# Side-chain changes in a minibinder for a bacterial adenosine monophosphate-protein transferase

Target sequence: MELHLVPIKKPAELNIILGQSHFIKTVEDLHEALVNAVPGIRFGLAFCEASGERLVRWSGTDEALIALARENALAIGAGHSFLIVLGNGFYPVNVLNAIKQVPEVCRIFCATANPVEVVIAESSQGRGILGVIDGSPPLGVEDEAGIAWRKEFLRRIGYKL

Starting binder, 70 residues: GLTLEEQANQARQRAMFAYDEAMRIKYENPKEGANGPEFKRAKAETERRLKRFERARARYEADEARRRSQ

Backbone model:
Amino acid sequence: MELHLVPIKKPAELNIILGQSHFIKTVEDLHEALVNAVPGIRFGLAFCEASGERLVRWSGTDEALIALARENALAIGAGHSFLIVLGNGFYPVNVLNAIKQVPEVCRIFCATANPVEVVIAESSQGRGILGVIDGSPPLGVEDEAGIAWRKEFLRRIGYKL
Amino acid sequence: GLTLEEQANQARQRAMFAYDEAMRIKYENPKEGANGPEFKRAKAETERRLKRFERARARYEADEARRRSQ
């Protein structure tokens, strides 16, 4: 068994969602879930079929985002994985619940705009995702001034009242 | 081009990036922390981006209100 780190290639501002799903209808169900949750959402989506033809299946609303999703999905190469690349200005928080309700979705490994390295175990059978390195390790523990600023900031950007 | 809603969302994310950068600077420079000139500049940049977001949000909300009245 070998371990690999596969970096996600994307523009820094774009959010991704990486997960695992058990069936080929994933690309259609996730597409429907996304467009129903956020009118006008732009995204690309890819799913690695794990048997049969073993192709990267894809869908989306934006050709450049679809290309990013396909390229990264192929580089990860883990059967039954899916990757969504969200367009600029679209956020995972607005779609994650809809994704979690898709019956064949097994898990979500991350949802982030941070740099991501996918941790892969490879055997003679194939590749499995062990997890992700999502951004950087913590620098410390916030202090009272930091807590106060976090509370102000979240309210200023409209995520809390 | 981006819609008004997309512009507001983009401005929000840019403010979040500036906030994260300011906090990184604070904690990577523990001797100076919140008192260092680099952190003060990063906090000021965060404030500028918050005001841009607030204006973008106001434009979107005003446009949405007009559409509902039609």

The site on the transferase includes a helical stretch bearing W149, F153, R156 and I157, and loops bearing E13, N88 to Y91, A113 and L139 to D143. The binder meets it with two helices. Each effect on binding described here comes from computed structures, and neither structures nor outcomes are laboratory measurements.

Every step is compared with the parent sequence, the best design up to that point. Residues belong to the binder unless introduced as the target's.

## Step 1: Y19I/E47L

Is Y19I/E47L predicted to weaken or strengthen association with the target?

Prediction: It weakens it greatly. In the parent, Y19 on helix 1 rests against target W149, R150 and F153, while E47 on helix 2 forms a salt bridge with target R156. The variant cannot be placed reliably. Losing the ring, the charge or both could be responsible.

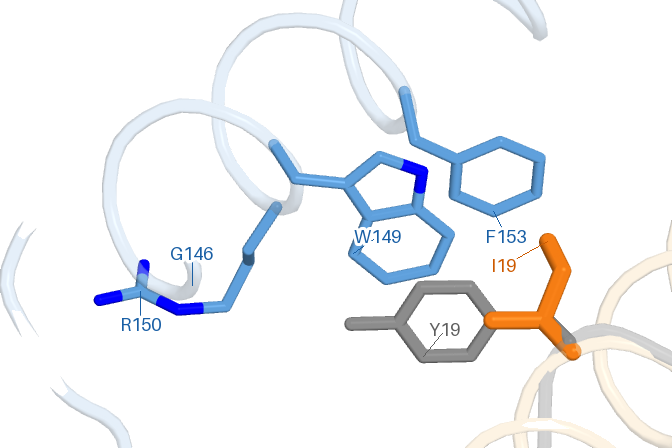
Y19I beside target W149, R150 and F153, with the old side chain gray, the new one orange and target residues blue. These views use one predicted model apiece and draw its polar contacts as dashes; the text follows the consensus of the predictions, so the two can differ.

## Step 2: A15L/Y19N

Compared with the parent sequence, does A15L/Y19N improve modelled binding?

Prediction: No, binding declines sharply. Both original helix 1 residues touch target F153, and the variant has no dependable binding mode. Leucine may crowd the space alanine occupies, or the small, polar asparagine may cover the target's aromatic surface poorly.

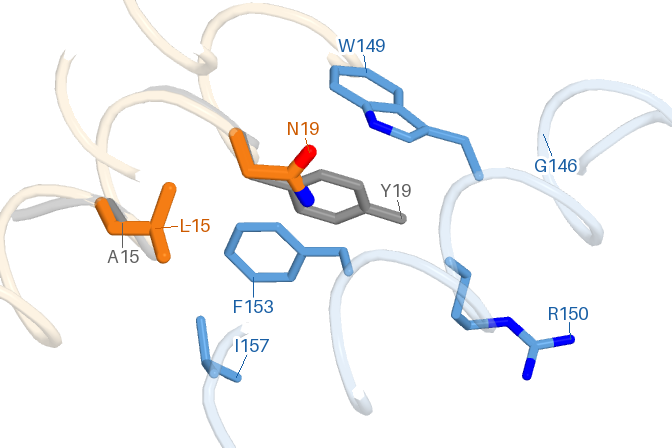
A15L/Y19N laid onto the parent's pose, near target W149, F153 and I157.

## Step 3: F17R/Y27M

Before F17R/Y27M goes on an order sheet, is it expected to hurt binding?

Prediction: Yes, binding suffers. On helix 1, F17 lies against target E13 and A113, while Y27 contacts target L139 and E142 and hydrogen-bonds to the backbone of target D143. The variant gives up both rings, but its placement is too uncertain to show which loss matters.

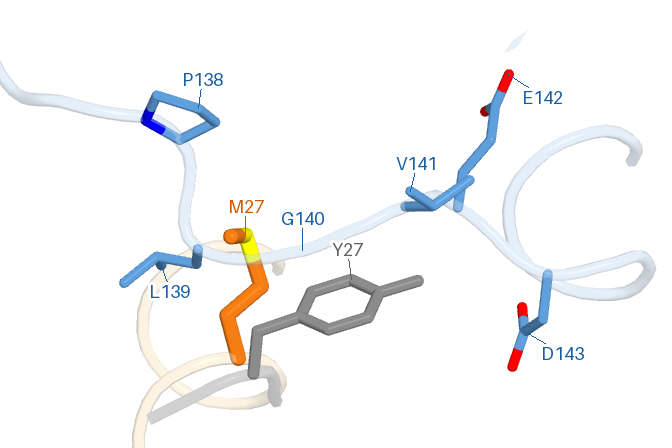
Y27M laid onto the parent's pose, near target L139, E142 and D143.

## Step 4: K26Y

Does K26Y weaken or strengthen the computed association?

Prediction: It strengthens it, and K26Y is carried forward. Lysine on helix 1 forms a salt bridge with target D143. Tyrosine hydrogen-bonds to that aspartate instead and lies against both it and target W149, so it probably suits this spot by serving a polar and an aromatic neighbor at once.

Elsewhere, A34 gains contact with target W149 as A22 loses it, and A15 and M16 lose touch with target F153 and Y159, respectively.

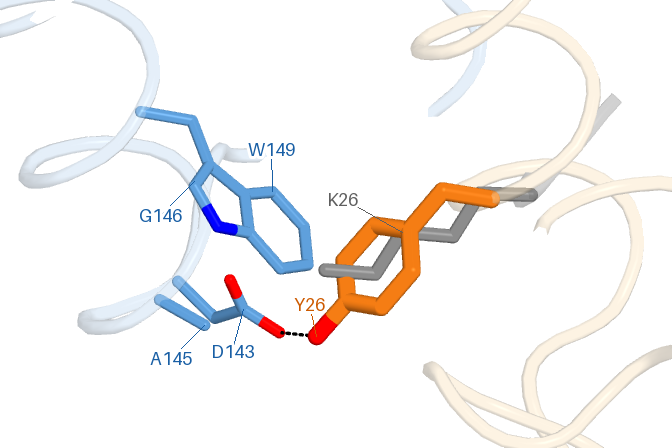
K26Y beside target D143 and W149.

## Step 5: Q10V/A22W

Does Q10V/A22W improve predicted binding over the parent sequence?

Prediction: Yes, by a large margin, and both helix 1 changes are carried forward. V10 touches target N88, as glutamine does. A22 has no steady partner in the parent, whereas W22 reaches target W149, which loses its contacts with binder A34 and K43. Packing between two broad tryptophan rings is a plausible source of the gain, but neither change is tested alone.

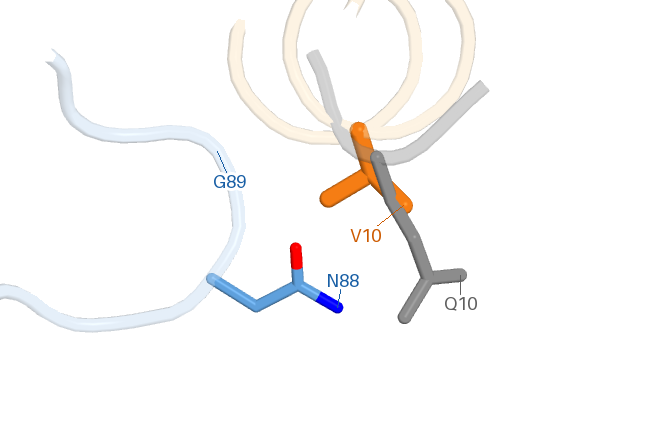
Q10V beside target N88 and G89.

## Step 6: Y27N

Is Y27N expected to hurt binding?

Prediction: Yes, severely. Y27 spans target L139, E142 and the backbone of target D143, and with asparagine no reliable complex emerges. Asparagine can form hydrogen bonds but probably lacks the reach and surface this loop needs.

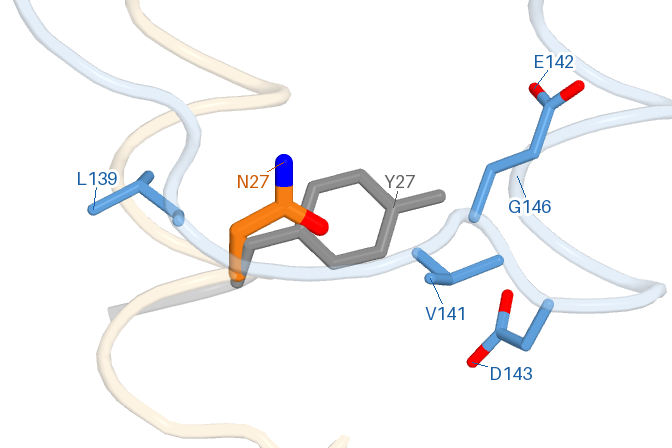
Y27N laid onto the parent's pose, near target L139, E142 and D143.

## Step 7: Y27Q

Does Y27Q weaken or strengthen the modelled association?

Prediction: It weakens it greatly. The binder's position is again uncertain. Glutamine is longer than asparagine, which suggests that a little more reach cannot replace tyrosine's ring against target L139 and E142.

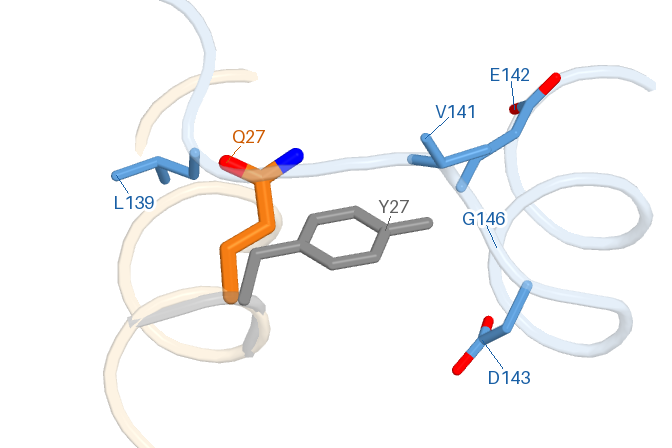
Y27Q laid onto the parent's pose, near target L139, E142 and D143.

## Step 8: V10Q/Q13R

Relative to the parent sequence, is V10Q/Q13R predicted to bind better?

Prediction: No, binding declines steeply. Q13 on helix 1 hydrogen-bonds to the backbone of target E13 and has both packing and a backbone hydrogen bond with target Y91. Arginine only grazes target N88, G89 and Y91. Position 10 loses target N88, E6 loses target F90, and N9 loses target G89 and its hydrogen bond with target Y91. The bulky arginine may push this end away, though the reversion could contribute.

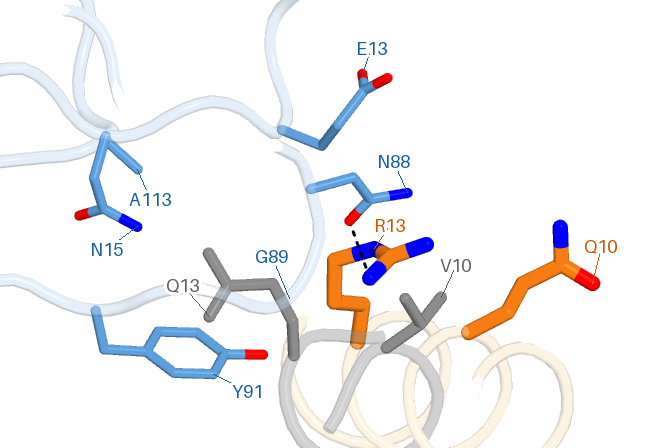
V10Q/Q13R beside target E13, N88, G89 and Y91.

## Step 9: Y27H

Would ordering Y27H mean a loss of predicted binding?

Prediction: Yes, a large one. Histidine keeps contact with target L139 but loses target E142 and the hydrogen bond to target D143. F17 and Y19 also part from target A113 and R150, respectively. A smaller ring seems insufficient, pointing to tyrosine's combination of ring and distant hydroxyl.

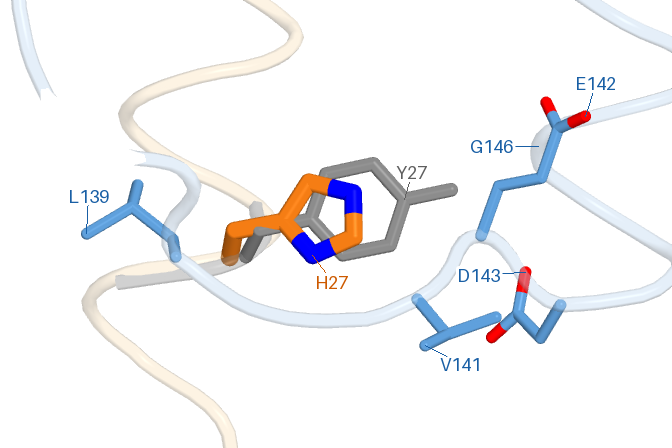
Y27H beside target L139, E142 and D143.

## Step 10: F53Y

Is F53Y computed to weaken or strengthen association?

Prediction: It does neither, so the parent stays. F53 on helix 2 rests on target I157. Tyrosine keeps that contact and adds a hydrogen bond to the same residue's backbone, which may only repay the cost of taking those polar groups out of water.

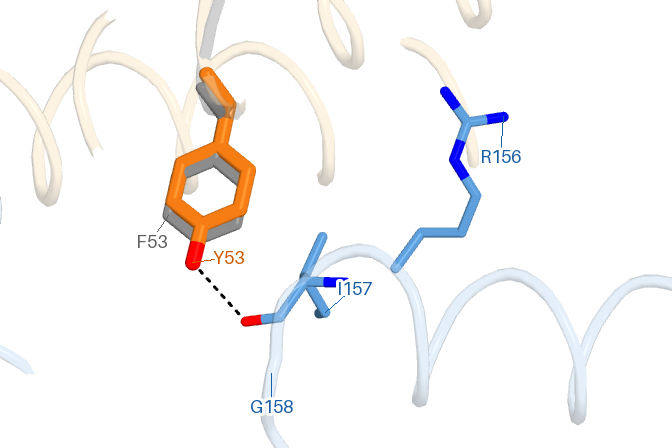
F53Y beside target R156, I157 and G158.

## Step 11: M23R/E47F

Does M23R/E47F improve on the parent sequence's modelled binding?

Prediction: No, binding falls sharply. On helix 1, R23 keeps methionine's contact with target W149 and adds packing and a hydrogen bond at the backbone of target G146. F47 lies against target E152 and R156 but cannot form glutamate's salt bridge. A15 and Y19 also gain interactions. The lost charge pair or a partly buried arginine may outweigh these additions.

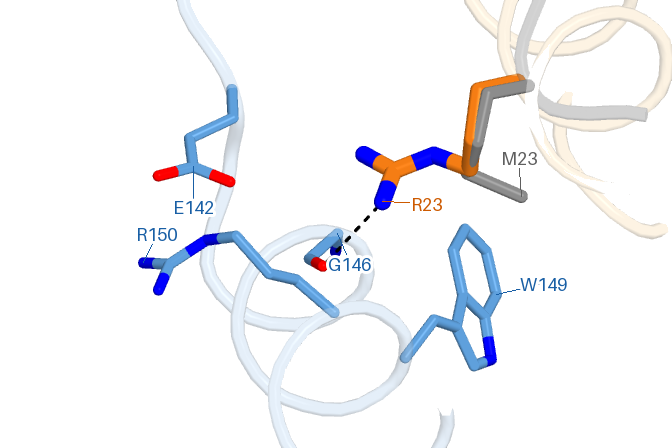
M23R beside target G146, W149 and R150.

## Step 12: F17L/E47D

Is F17L/E47D predicted to harm binding?

Prediction: No, it is essentially neutral and is not kept. L17 retains target E13 but loses target A113, while D47 preserves the salt bridge with target R156. Both changes conserve the side chain's character, which probably explains the tolerance.

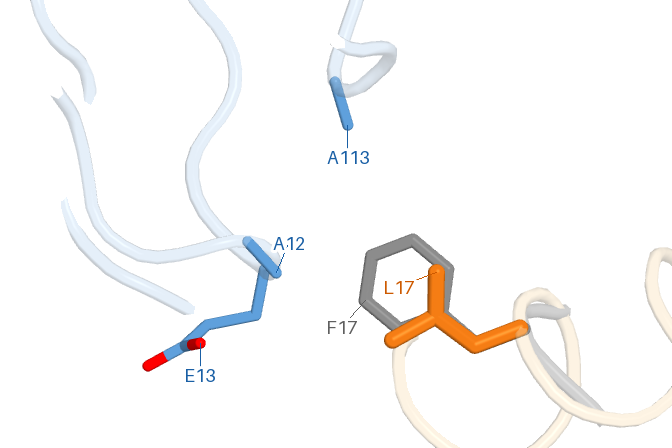
F17L beside target A12, E13 and A113.

## Step 13: L2Q/R12I

Does L2Q/R12I weaken or strengthen predicted association?

Prediction: It weakens it. R12 on helix 1 lies against target Y91, I157 and Y159 and hydrogen-bonds to the backbone of target I157. Isoleucine keeps only the packing with target I157, while N9 and F17 lose packing with target Y91 and A113, respectively. L2, in a loop, merely brushes target R42, and Q2 has no stable partner. R12I thus seems the likelier cause, though it is not isolated.

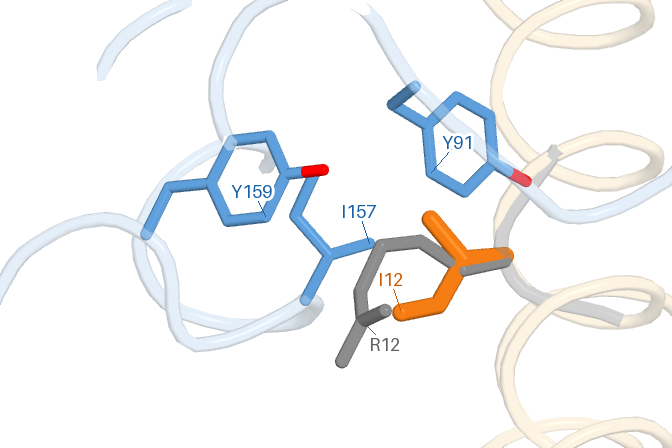
R12I beside target Y91, I157 and Y159.

## Step 14: M23I

Is M23I expected to bind better than the parent sequence?

Prediction: No, binding declines. Both side chains touch target W149. Y19 trades packing with target R150 for a hydrogen bond to its backbone, and Y27 gains a hydrogen bond to target D143. These contacts do not explain the decline, although flexible, unbranched methionine may simply fit better.

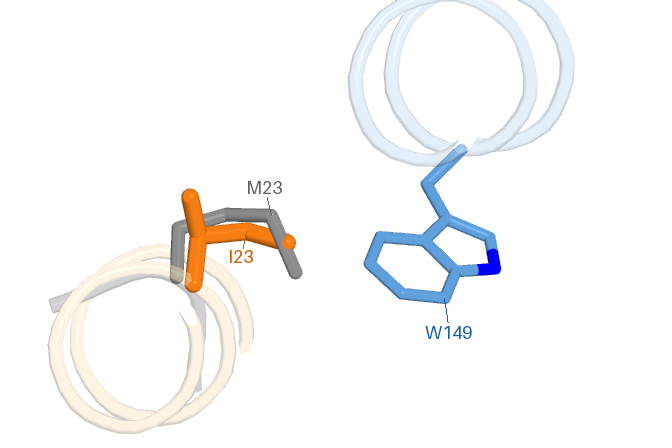
M23I beside target W149.

## Step 15: Q13I

Before Q13I is ordered, does it hurt computed binding?

Prediction: No, it is about neutral, and the parent stays. Isoleucine gives up glutamine's hydrogen bonds but nestles against target E13, G89 and Y91. R14 gains a salt bridge with target E13, while F17 loses target A113. The gains and losses appear to cancel.

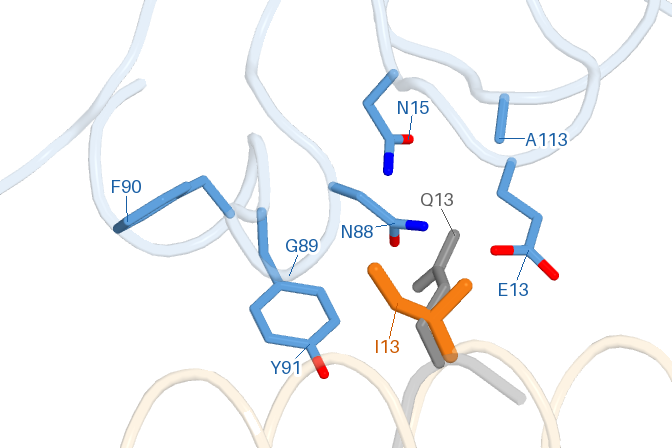
Q13I beside target E13, G89 and Y91.

## Step 16: Q13P

Is Q13P predicted to weaken or strengthen association?

Prediction: It weakens it. Proline still touches target Y91 but makes neither of glutamine's hydrogen bonds. E6, N9 and V10 lose packing with target F90, Y91 and N88, respectively. Proline lacks a backbone NH and may distort this part of helix 1.

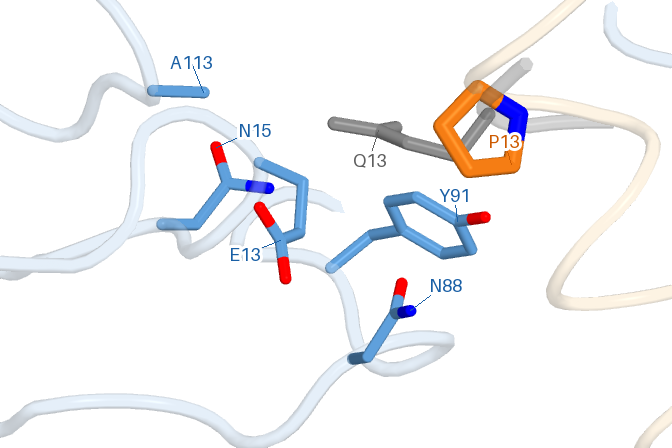
Q13P beside target E13, N88 and Y91.

## Step 17: Q13M

Compared with the parent sequence, does Q13M improve predicted binding?

Prediction: No, binding is on a par, and Q13 stays. Methionine contacts target E13, G89 and Y91 and keeps the backbone hydrogen bond with the last, while F17 loses target A113. Packing apparently makes up for the missing hydrogen bond to target E13.

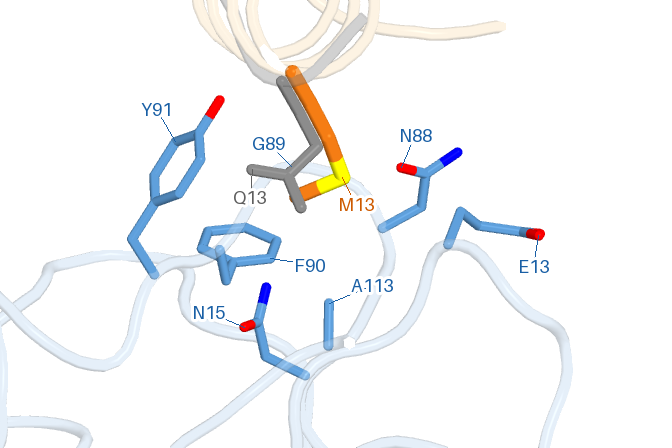
Q13M beside target E13, G89 and Y91.

## Step 18: L50F

Does L50F hurt modelled binding?

Prediction: Yes, badly. L50 on helix 2 sits against target F153 and R156, and phenylalanine also reaches target I157. Meanwhile, Y19 swaps target R150 for target W149, and F17 loses target A113. The larger ring may shift how the whole binder sits, though the contacts alone do not explain so large a loss.

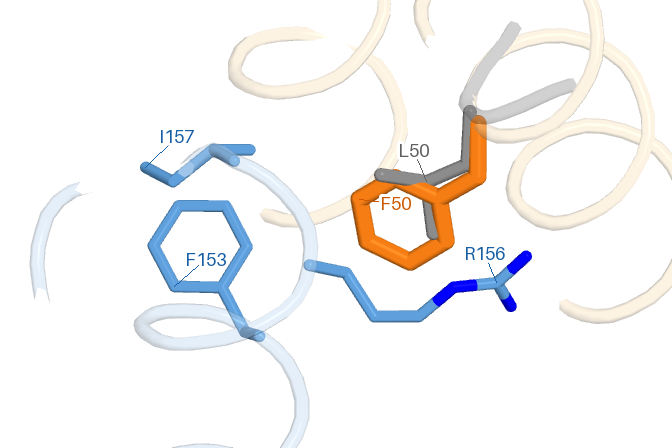
L50F beside target F153, R156 and I157.

## Step 19: Y26K/T46V

Does Y26K/T46V weaken or strengthen the computed association?

Prediction: It weakens it greatly. In the parent, Y26 joins target D143 and W149, while T46 on helix 2 only skims target F153. The variant has no trustworthy placement. Step 4 suggests that losing tyrosine contributes, but valine may add to the damage.

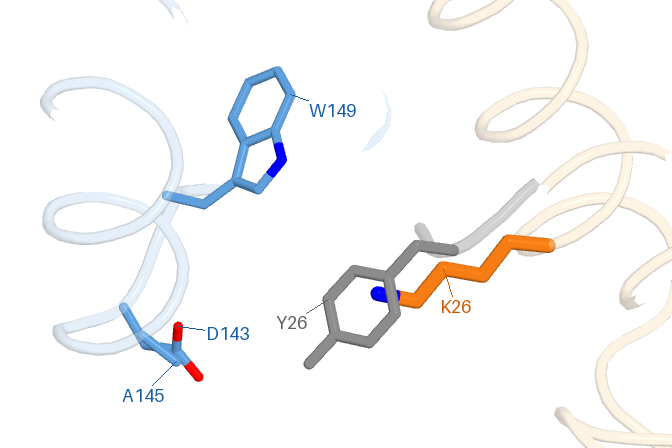
Y26K beside target D143, A145 and W149.

## The resulting design: Q10V/A22W/K26Y

The best design is the one from step 5, predicted to bind far better than the start and modelled with a confident interface.

Final sequence: GLTLEEQANVARQRAMFAYDEWMRIYYENPKEGANGPEFKRAKAETERRLKRFERARARYEADEARRRSQ

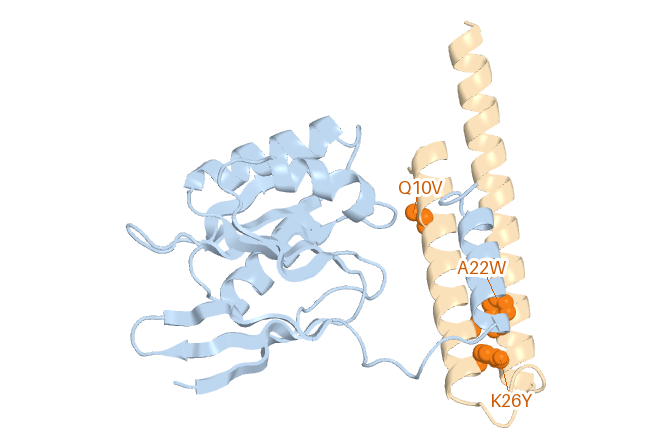
The final complex, with the target pale blue, the binder pale orange and the Q10V/A22W/K26Y side chains as orange spheres.

## What this target wants from a binder

The predictions favor aromatic and nonpolar side chains around target W149, supplied by W22, M23, Y26 and F39. Y26 helps on its own, while W22 is supported only together with V10. Position 27 favors tyrosine, which covers target L139 and E142 while reaching the backbone of target D143.

Further along, M16, Y19, L50 and F53 cover the patch formed by target F153 and I157, and acidic residues at 47 and 54 pair with target R156. The long side chain of R12 links target Y91, I157 and Y159. Position 13 accepts glutamine, isoleucine or methionine.

The predictions disfavor smaller polar residues at 27, proline at 13, isoleucine at 23 and phenylalanine at 50. Paired changes also caution, less directly, against removing Y19, R12 or the charge at 47, and against arginine at 13 or 23. An added contact or hydrogen bond does not by itself mean better predicted binding.